# Side-chain swaps in a minibinder against DNA polymerase V

The target is DNA polymerase V from Endozoicomonadaceae.

Target sequence: MKLVPLIPELKPVKYPYYRSPAACGFVSPAADYLQETLSLDQLLIRHPAATFFARAQGQSMEGAGIFNEDILIIDRSLTPKSGDVVIALLDGELIVKRLVYRESKPVLQSENPDYPPIVLDSEQNLDVWGVVTEVVHHLR

Starting binder: QSPYADHTRVEFLPNPLYPDFDAASVRVGDRYTAYYRIRGRPERRELSSAREVVELFDEMARLRLEAERQ

The predicted pose of the binder on its target:
Amino acid sequence: MKLVPLIPELKPVKYPYYRSPAACGFVSPAADYLQETLSLDQLLIRHPAATFFARAQGQSMEGAGIFNEDILIIDRSLTPKSGDVVIALLDGELIVKRLVYRESKPVLQSENPDYPPIVLDSEQNLDVWGVVTEVVHHLR
Amino acid sequence: QSPYADHTRVEFLPNPLYPDFDAASVRVGDRYTAYYRIRGRPERRELSSAREVVELFDEMARLRLEAERQ
Repeated sequence: MKLVPLIPELKPVKYPYYRSPAACGFVSPAADYLQETLSLDQLLIRHPAATFFARAQGQSMEGAGIFNEDILIIDRSLTPKSGDVVIALLDGELIVKRLVYRESKPVLQSENPDYPPIVLDSEQNLDVWGVVTEVVHHLR
Repeated sequence: QSPYADHTRVEFLPNPLYPDFDAASVRVGDRYTAYYRIRGRPERRELSSAREVVELFDEMARLRLEAERQ
């Protein structure tokens, strides 16, 4: 079955940050103040209606920089492609994996050598729910 | 018992950008409890599978889009 995004075209969110004063084309102190703010949701979230947050639990993705209790930003509107970190529905579990293709077959692999890759016979056995686009890792 | 039970899994958190159509889930054993809002009204549902959780979340995304068009 071909994966079709559940959510049709979404309008991109504008991120007014890091604007050079020279890009304004005239001198305006009020315009410079309006460009000083950065919103993390505006920076990190491309498709807000299709965005979900989740807490990761486990150690099988550590090689991708995803650790236990990390926050994941998941975009349900993206079509998964080779190299993406995805949320896959496997045997009744919602599991974080890296999707790659080997010999045109989808492979769901962990980023931890203790967890062997899962080779699927065809894309019709692949059940990807969403693409992980960001990881928020707490250092403290 | 799933062979993937010790793999990295997820537990869904609220999305504060959509307080009127928000959803989160907690897993206890083999069951899920979903906490969500429809037009600001809080709801709670017991679900028996991860598939039911993601189907609810897909409906929440659809409702978010409908609300934005209106």

All structures and binding changes here come from a computer model's assessment of predicted interfaces, not from measurement.

## Round 1: His7Thr + Arg64Gln

Swapping the binder's His7Thr + Arg64Gln gives a predicted loss against the starting design, our first baseline. In the loop, Thr7 adds a hydrogen bond to target Ser60 but gives up histidine's packing on target Tyr115. On the helix, the shorter Gln64 loses arginine's hydrogen bonds to the backbone of target Ala49 and Thr51. Either change could be responsible.

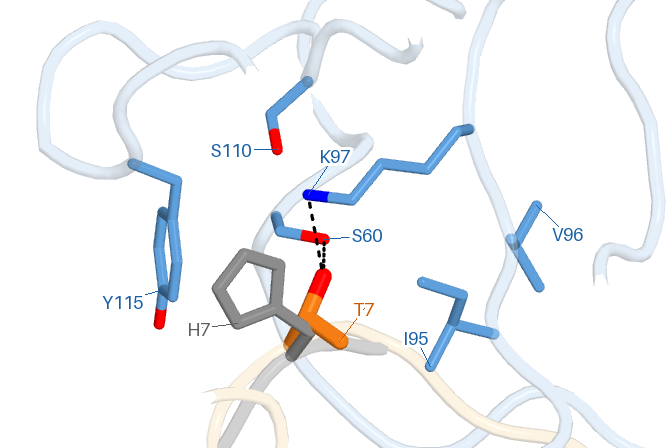
His7Thr near target Ser60, Lys97 and Tyr115, with the old side chain gray, the new one orange and target residues blue. Dashes in these pictures mark polar contacts in a single prediction; only those that persist from model to model count as bonds in the text.

## Round 2: Ser2Leu + Glu68Met

With Ser2Leu + Glu68Met, predicted binding is essentially unchanged. Leu2, in the binder's opening loop, rests against target Glu93 as serine does, and helix position 68 only grazes target Ala49 either way. Extra hydrophobicity seems to offer little at these edges, so the baseline stays.

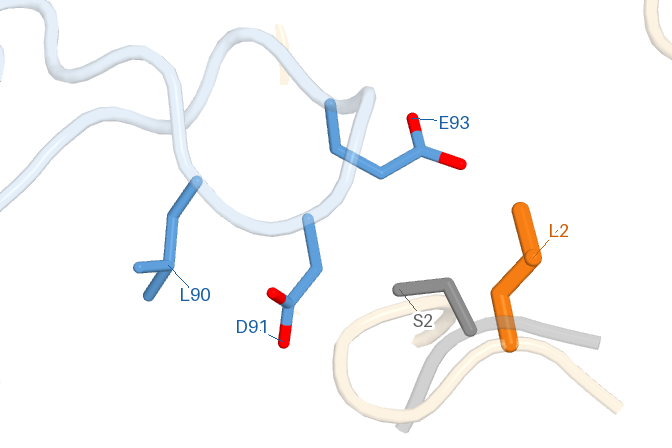
Ser2Leu beside target Leu90, Asp91 and Glu93.

## Round 3: Tyr32Phe + Pro42Gly

Tyr32Phe + Pro42Gly yields a predicted gain and becomes the baseline. Both positions lie in binder strands. Tyr32 only brushes target Gly92 and Glu93, and neither new residue makes a lasting contact with the target. The contacts do not explain the gain.

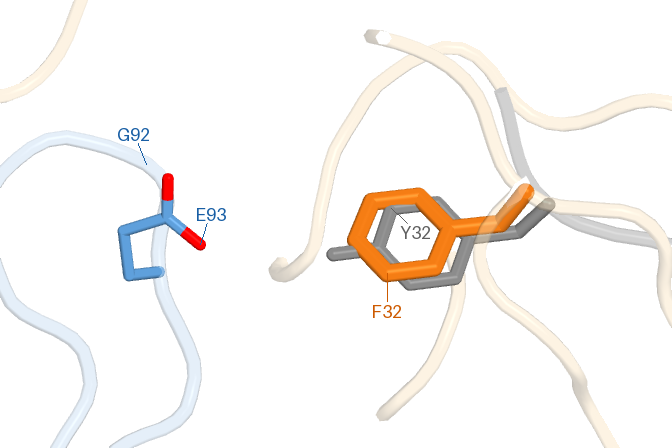
Tyr32Phe near target Gly92 and Glu93.

## Round 4: Glu11Leu + Arg64Ala

The modelled interaction gets much weaker with Glu11Leu + Arg64Ala. Leu11 keeps the first strand's backbone hydrogen bond to target Arg55 and adds packing on target Gln57. Ala64, however, cannot reach target Ala49 or Thr51, and binder Ala61 nearby loses touch with target Phe52. As in round 1, removing the arginine may loosen this end of the helix.

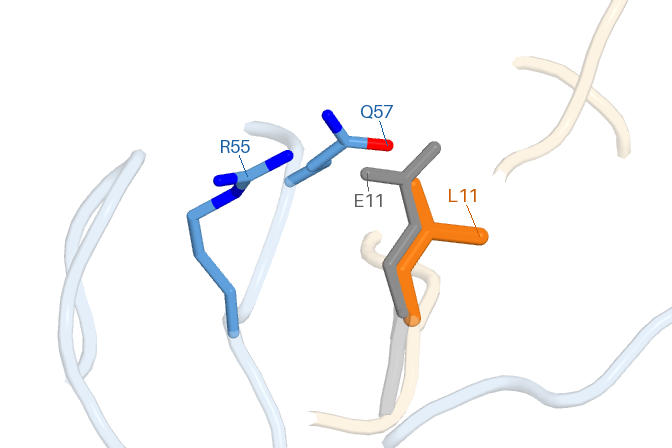
Glu11Leu beside target Arg55 and Gln57.

## Round 5: Pro16Glu + Phe57Tyr

Pro16Glu + Phe57Tyr makes a poorer predicted binder. Glu16 replaces a faint contact with target Phe53 by a hydrogen bond to the backbone of target Leu10. On the helix, Tyr57 lies against target Phe52 and Trp129 just as phenylalanine does. Losing proline's loop rigidity, or bringing a hydroxyl into an aromatic patch, might outweigh the new bond.

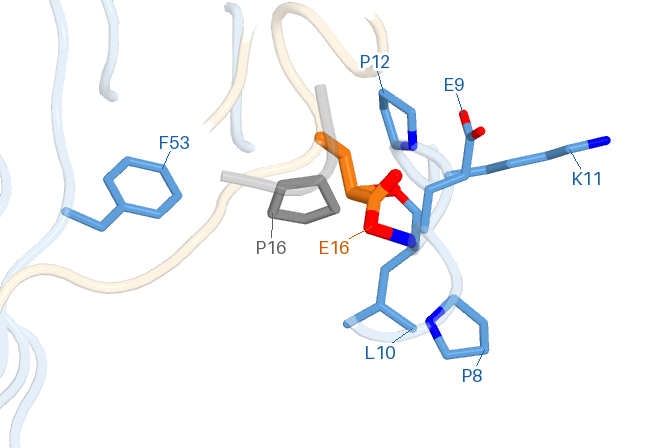
Pro16Glu with target Leu10 and Phe53.

## Round 6: Ala50Ser + Val54Tyr

The helix swaps Ala50Ser + Val54Tyr leave the prediction about level. Ser50 adds a hydrogen bond to the backbone of target Gly92, while the larger Tyr54 extends to target Leu89 and bonds to target Asp127. Meanwhile, binder Arg51 loses its salt bridge to that aspartate, and binder Asp58 its hydrogen bond to target Trp129. New contacts appear to replace old ones, and the baseline holds.

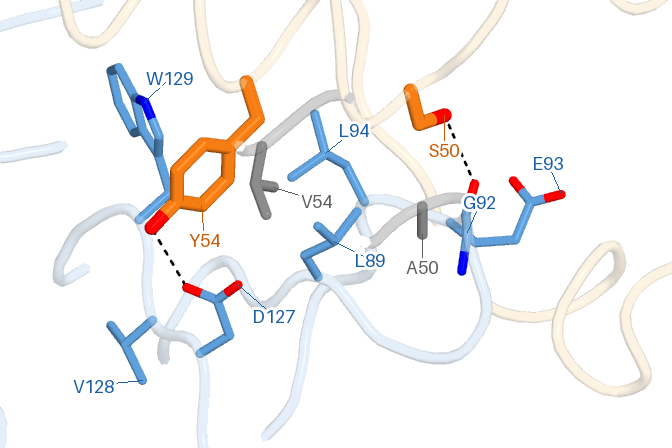
Val54Tyr and Ala50Ser among target Leu89, Gly92, Leu94, Asp127 and Trp129.

## Round 7: Arg9Ala + Glu11Arg

Arg9Ala + Glu11Arg brings no clear predicted change and is not kept. Both strand positions retain their backbone hydrogen bonds, to target Gln57 and Arg55 respectively, as such bonds need no particular side chain. Arg11 forms a salt bridge with target Glu69 but also sits near the positive target Arg55, so attraction and repulsion may cancel.

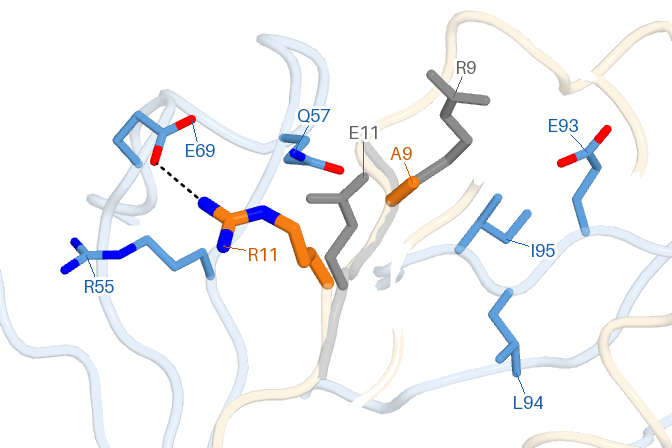
Arg9Ala and Glu11Arg with target Arg55, Gln57 and Glu69.

## Round 8: Thr8Trp + Asp58Lys

A large predicted loss follows Thr8Trp + Asp58Lys. The binder's small Thr8 hydrogen-bonds to target Gln59, Ser60 and Val96. Tryptophan spreads over more surface but forfeits those bonds, bonding to the backbone of target Gly58 instead. On the helix, Lys58 trades aspartate's salt bridge with target Arg76 and hydrogen bond to target Trp129 for a bridge to target Asp127. Broader contact seems a poor substitute for well-placed polar groups.

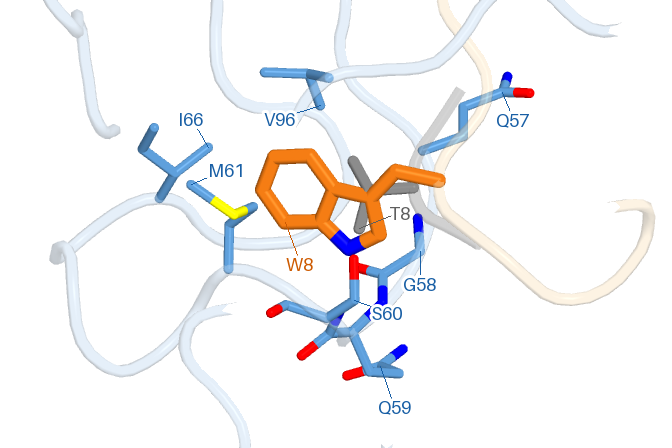
Thr8Trp among target Gly58, Gln59, Ser60, Met61 and Val96.

## Round 9: Tyr18Trp + Asp58Val

Tyr18Trp + Asp58Val is a far poorer predicted binder. The loop's Trp18 covers target Pro48 and Ala49 much as tyrosine does, with its hydrogen bond shifted to the Pro48 backbone. Val58 has no charge or polar group to offer target Arg76 and Trp129, and scarcely meets them. That makes it the likelier cause.

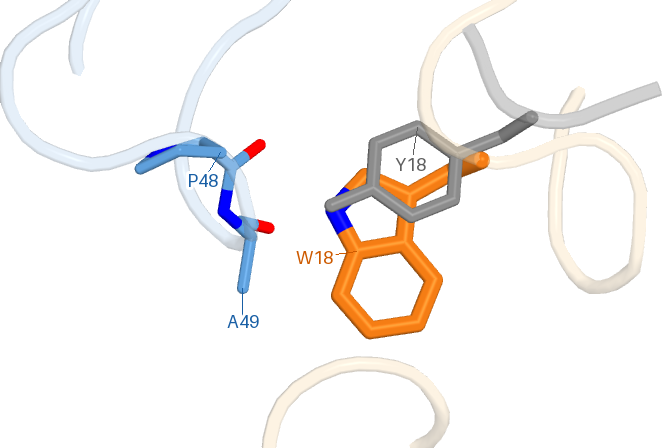
Tyr18Trp beside target Pro48 and Ala49.

## Round 10: Ala50Val + Arg64Gly

Predicted binding falls sharply with Ala50Val + Arg64Gly. The model cannot place this binder reliably, so its contacts are unknown. In the baseline, binder Ala50 sits against target Glu93 and Leu94, where serine fits but branched valine might crowd. Glycine removes the side chain that reaches target Ala49 and Thr51, and it tends to destabilize helices.

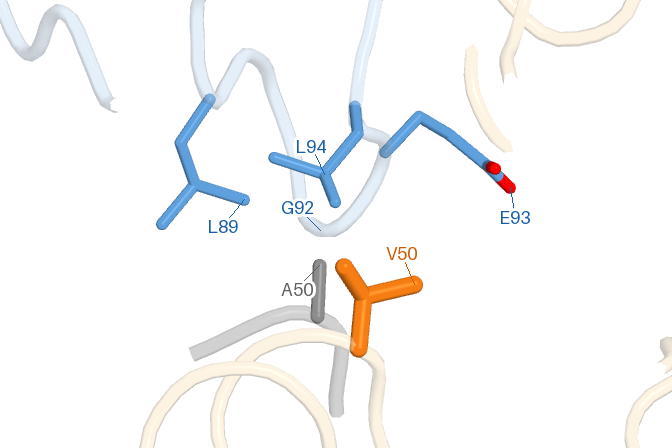
Ala50Val near target Leu89, Gly92, Glu93 and Leu94.

## Round 11: Asn15Ser + Ala61Leu

Asn15Ser + Ala61Leu strengthens the modelled interaction, and both swaps are carried forward. Ser15 stays against target Phe53 but loses asparagine's hydrogen bond to the backbone of target Thr51. On the helix, Ala61 touches only target Phe52, whereas Leu61 also reaches target Ala50 and Arg76. Filling that space with a nonpolar side chain is a plausible source of the gain.

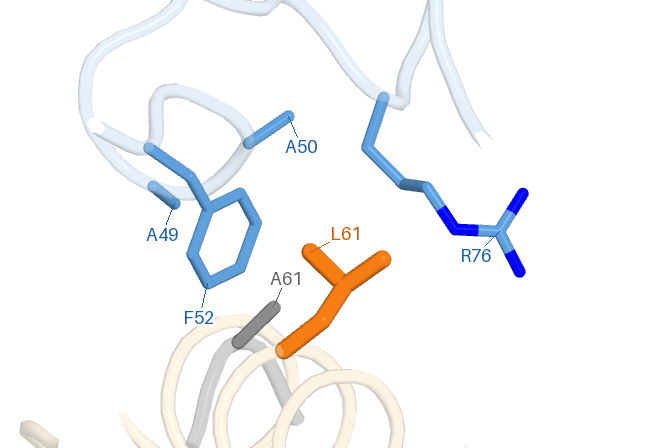
Ala61Leu with target Ala49, Ala50, Phe52 and Arg76.

## Round 12: Val10Thr + Arg51Leu

Val10Thr + Arg51Leu produces a steep predicted loss, with no trustworthy bound structure. The baseline's Val10 packs on target Ala54 and Ile87, a nonpolar site where threonine's hydroxyl may lack a partner. On the helix, leucine cannot reproduce Arg51's salt bridge to target Asp127. Both are reasonable suspects.

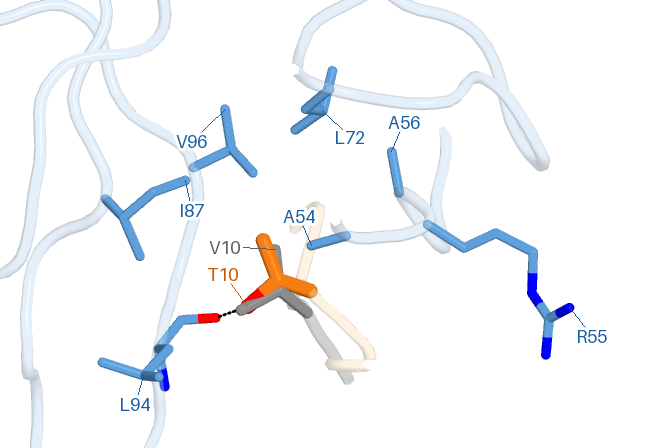
Val10Thr among target Ala54, Ile87, Leu94 and Val96.

## Round 13: Arg51Met + Leu61Phe

With Arg51Met + Leu61Phe, the modelled interaction is much weaker, and the binder's placement is again uncertain. Methionine is long and flexible like arginine but has no charge for target Asp127. A rigid phenylalanine ring may also be too bulky for the space Leu61 fills among target Ala50, Phe52 and Arg76.

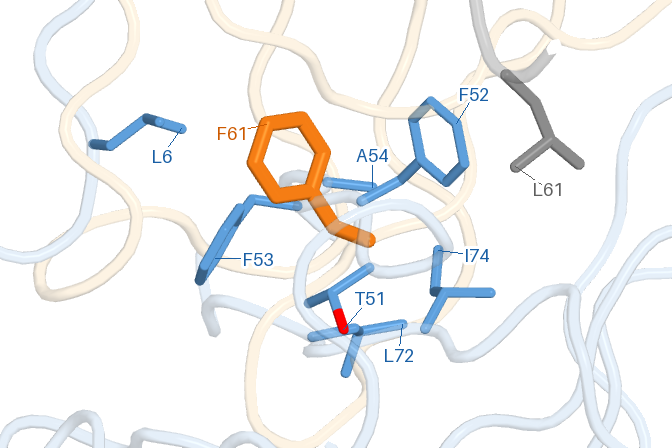
Leu61Phe, with the variant laid onto the earlier design's pose, shown with target Thr51, Phe52, Phe53 and Ile74.

## Round 14: Arg27Lys + Leu61Ala

The outcome of Arg27Lys + Leu61Ala is a predicted loss. Lys27, on the binder's second strand, preserves the salt bridge to target Glu93. Ala61 still touches target Phe52 but falls short of target Ala50 and Arg76. This supports a role for leucine in round 11, although the accompanying swap prevents a clean test.

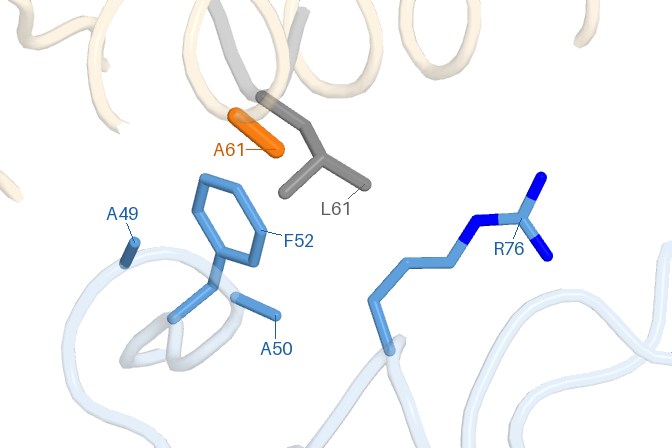
Leu61Ala with target Ala50, Phe52 and Arg76.

## Round 15: Ser2Asn + Thr8Trp

Ser2Asn + Thr8Trp greatly weakens the modelled interaction. Asn2 keeps serine's contacts with target Asp91 and Glu93. Trp8 holds only to target Ser60, abandoning threonine's contacts with target Gly58, Gln59 and Val96. Together with round 8, this suggests that the target loop suits a small polar residue better than a large ring.

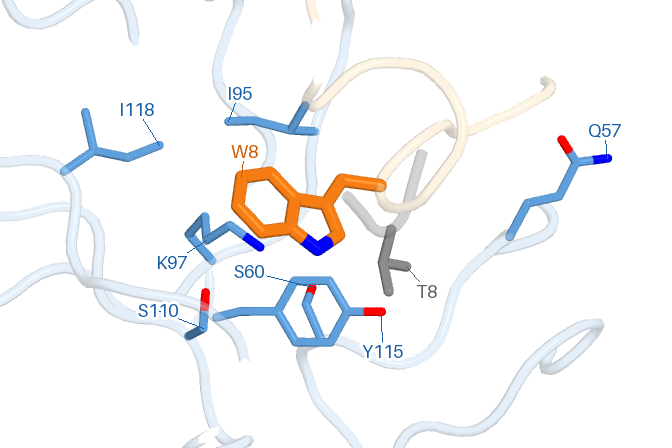
Thr8Trp near target Gln57, Ser60, Ile95 and Lys97.

## Round 16: Tyr18Ile + Phe57Met

Tyr18Ile + Phe57Met makes a better predicted binder and is the new baseline. Ile18 has only slight contact with target Pro48 and Ala49, while Met57 keeps the helix packed on target Phe52 and Trp129. Binder Phe12 regains target Phe52, and binder Pro16 settles on target Phe53. Flexible methionine may let its neighbors fit better, but the two swaps' effects cannot be separated.

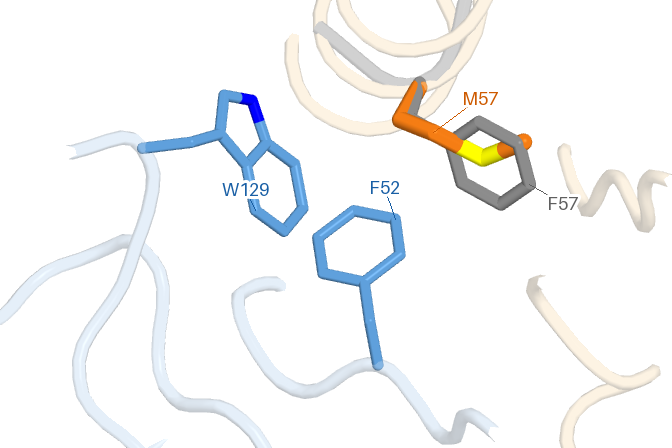
Phe57Met against target Phe52 and Trp129.

## Round 17: Leu17His + Arg51Leu

For Leu17His + Arg51Leu, the predicted loss is large. In the loop, His17 keeps leucine's packing on target Ile45 and Phe53 but lets go of target Asp41. Leu51 loses both the salt bridge to target Asp127 and the packing on target Leu89. Rounds 12 and 13 point the same way: arginine's reach and charge probably matter here.

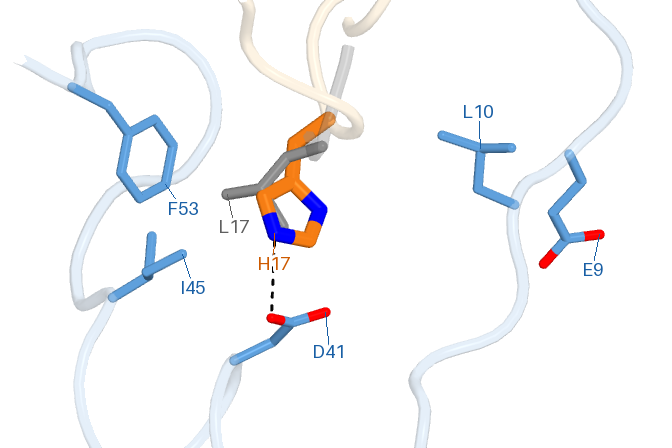
Leu17His with target Asp41, Ile45 and Phe53.

## Round 18: Val10Asn + Asp58Glu

The modelled interaction weakens greatly with Val10Asn + Asp58Glu. Asn10 still meets target Ala54, Ile87 and Leu94, but it sets a polar amide among them, and the backbone hydrogen bond to Leu94 disappears. Glu58 keeps the salt bridge with target Arg76 yet loses the hydrogen bond to target Trp129. Matching the size or charge alone may not be enough at these sites.

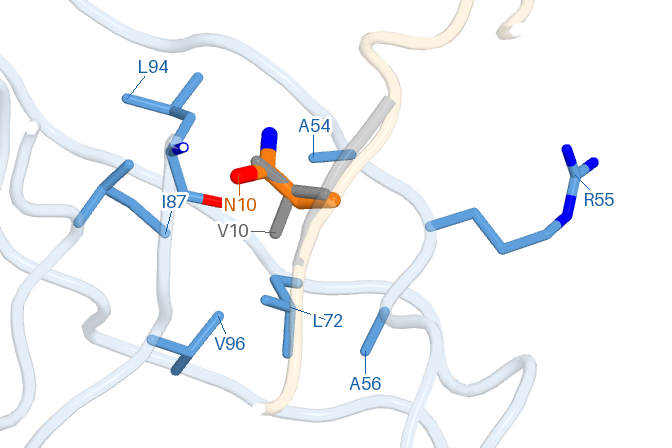
Val10Asn among target Ala54, Ile87 and Leu94.

## Round 19: Glu11Asp + Ile18Asn

Predicted binding holds steady with Glu11Asp + Ile18Asn, and the baseline remains. Asp11 keeps the strand's backbone bond to target Arg55, and Asn18 adds a hydrogen bond to the backbone of target Pro48. That bond brings no evident benefit, perhaps because water competes for it at the interface's edge.

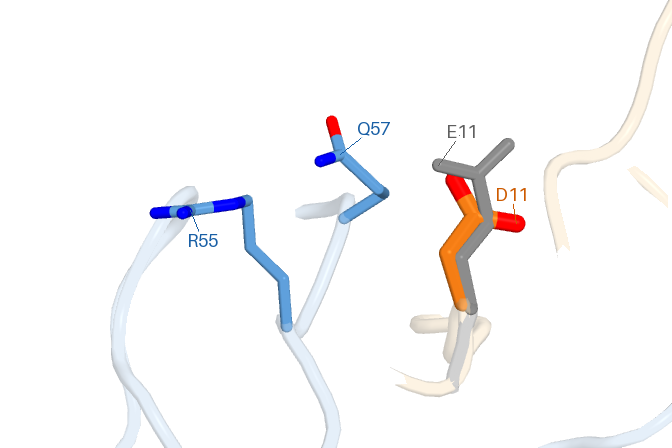
Glu11Asp beside target Arg55 and Gln57.

## The final design

The best design comes from round 16 and is a far better predicted binder than the start, with a confidently modelled interface. It carries Asn15Ser + Tyr18Ile + Tyr32Phe + Pro42Gly + Phe57Met + Ala61Leu.

Final binder: QSPYADHTRVEFLPSPLIPDFDAASVRVGDRFTAYYRIRGRGERRELSSAREVVELMDEMLRLRLEAERQ

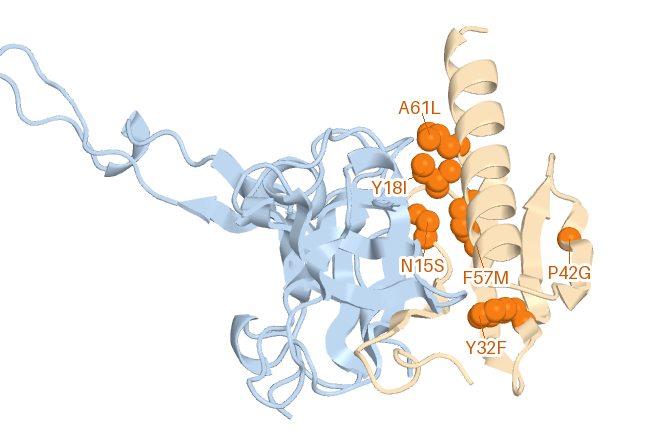
The final complex, with the target pale blue, the binder pale orange and side chains that differ from the start as orange spheres.

## What this target wants

The predictions favor a binder whose residues 9 to 13 pair, backbone to backbone, with the target strand running from Phe53 to Gln57. Alongside this pairing, they favor a small hydrogen-bonding Thr8 at target Ser60 and a nonpolar Val10 against target Ala54 and Ile87. Binder positions 2, 9, 11 and 18 appear more forgiving.

On the binder's helix, they favor medium-sized hydrophobic residues: Met57 against target Phe52 and Trp129, and Leu61 against target Ala50 and Arg76. Around these, binder Arg51 pairs with target Asp127, binder Asp58 with target Arg76 and Trp129, and binder Arg64 with the backbone of target Ala49 and Thr51.

Swaps came in pairs, so individual preferences remain inferences. Still, the predictions argue against replacing those three charged binder residues, putting tryptophan at position 8 or a polar group at position 10, and trading established hydrogen bonds for bulk.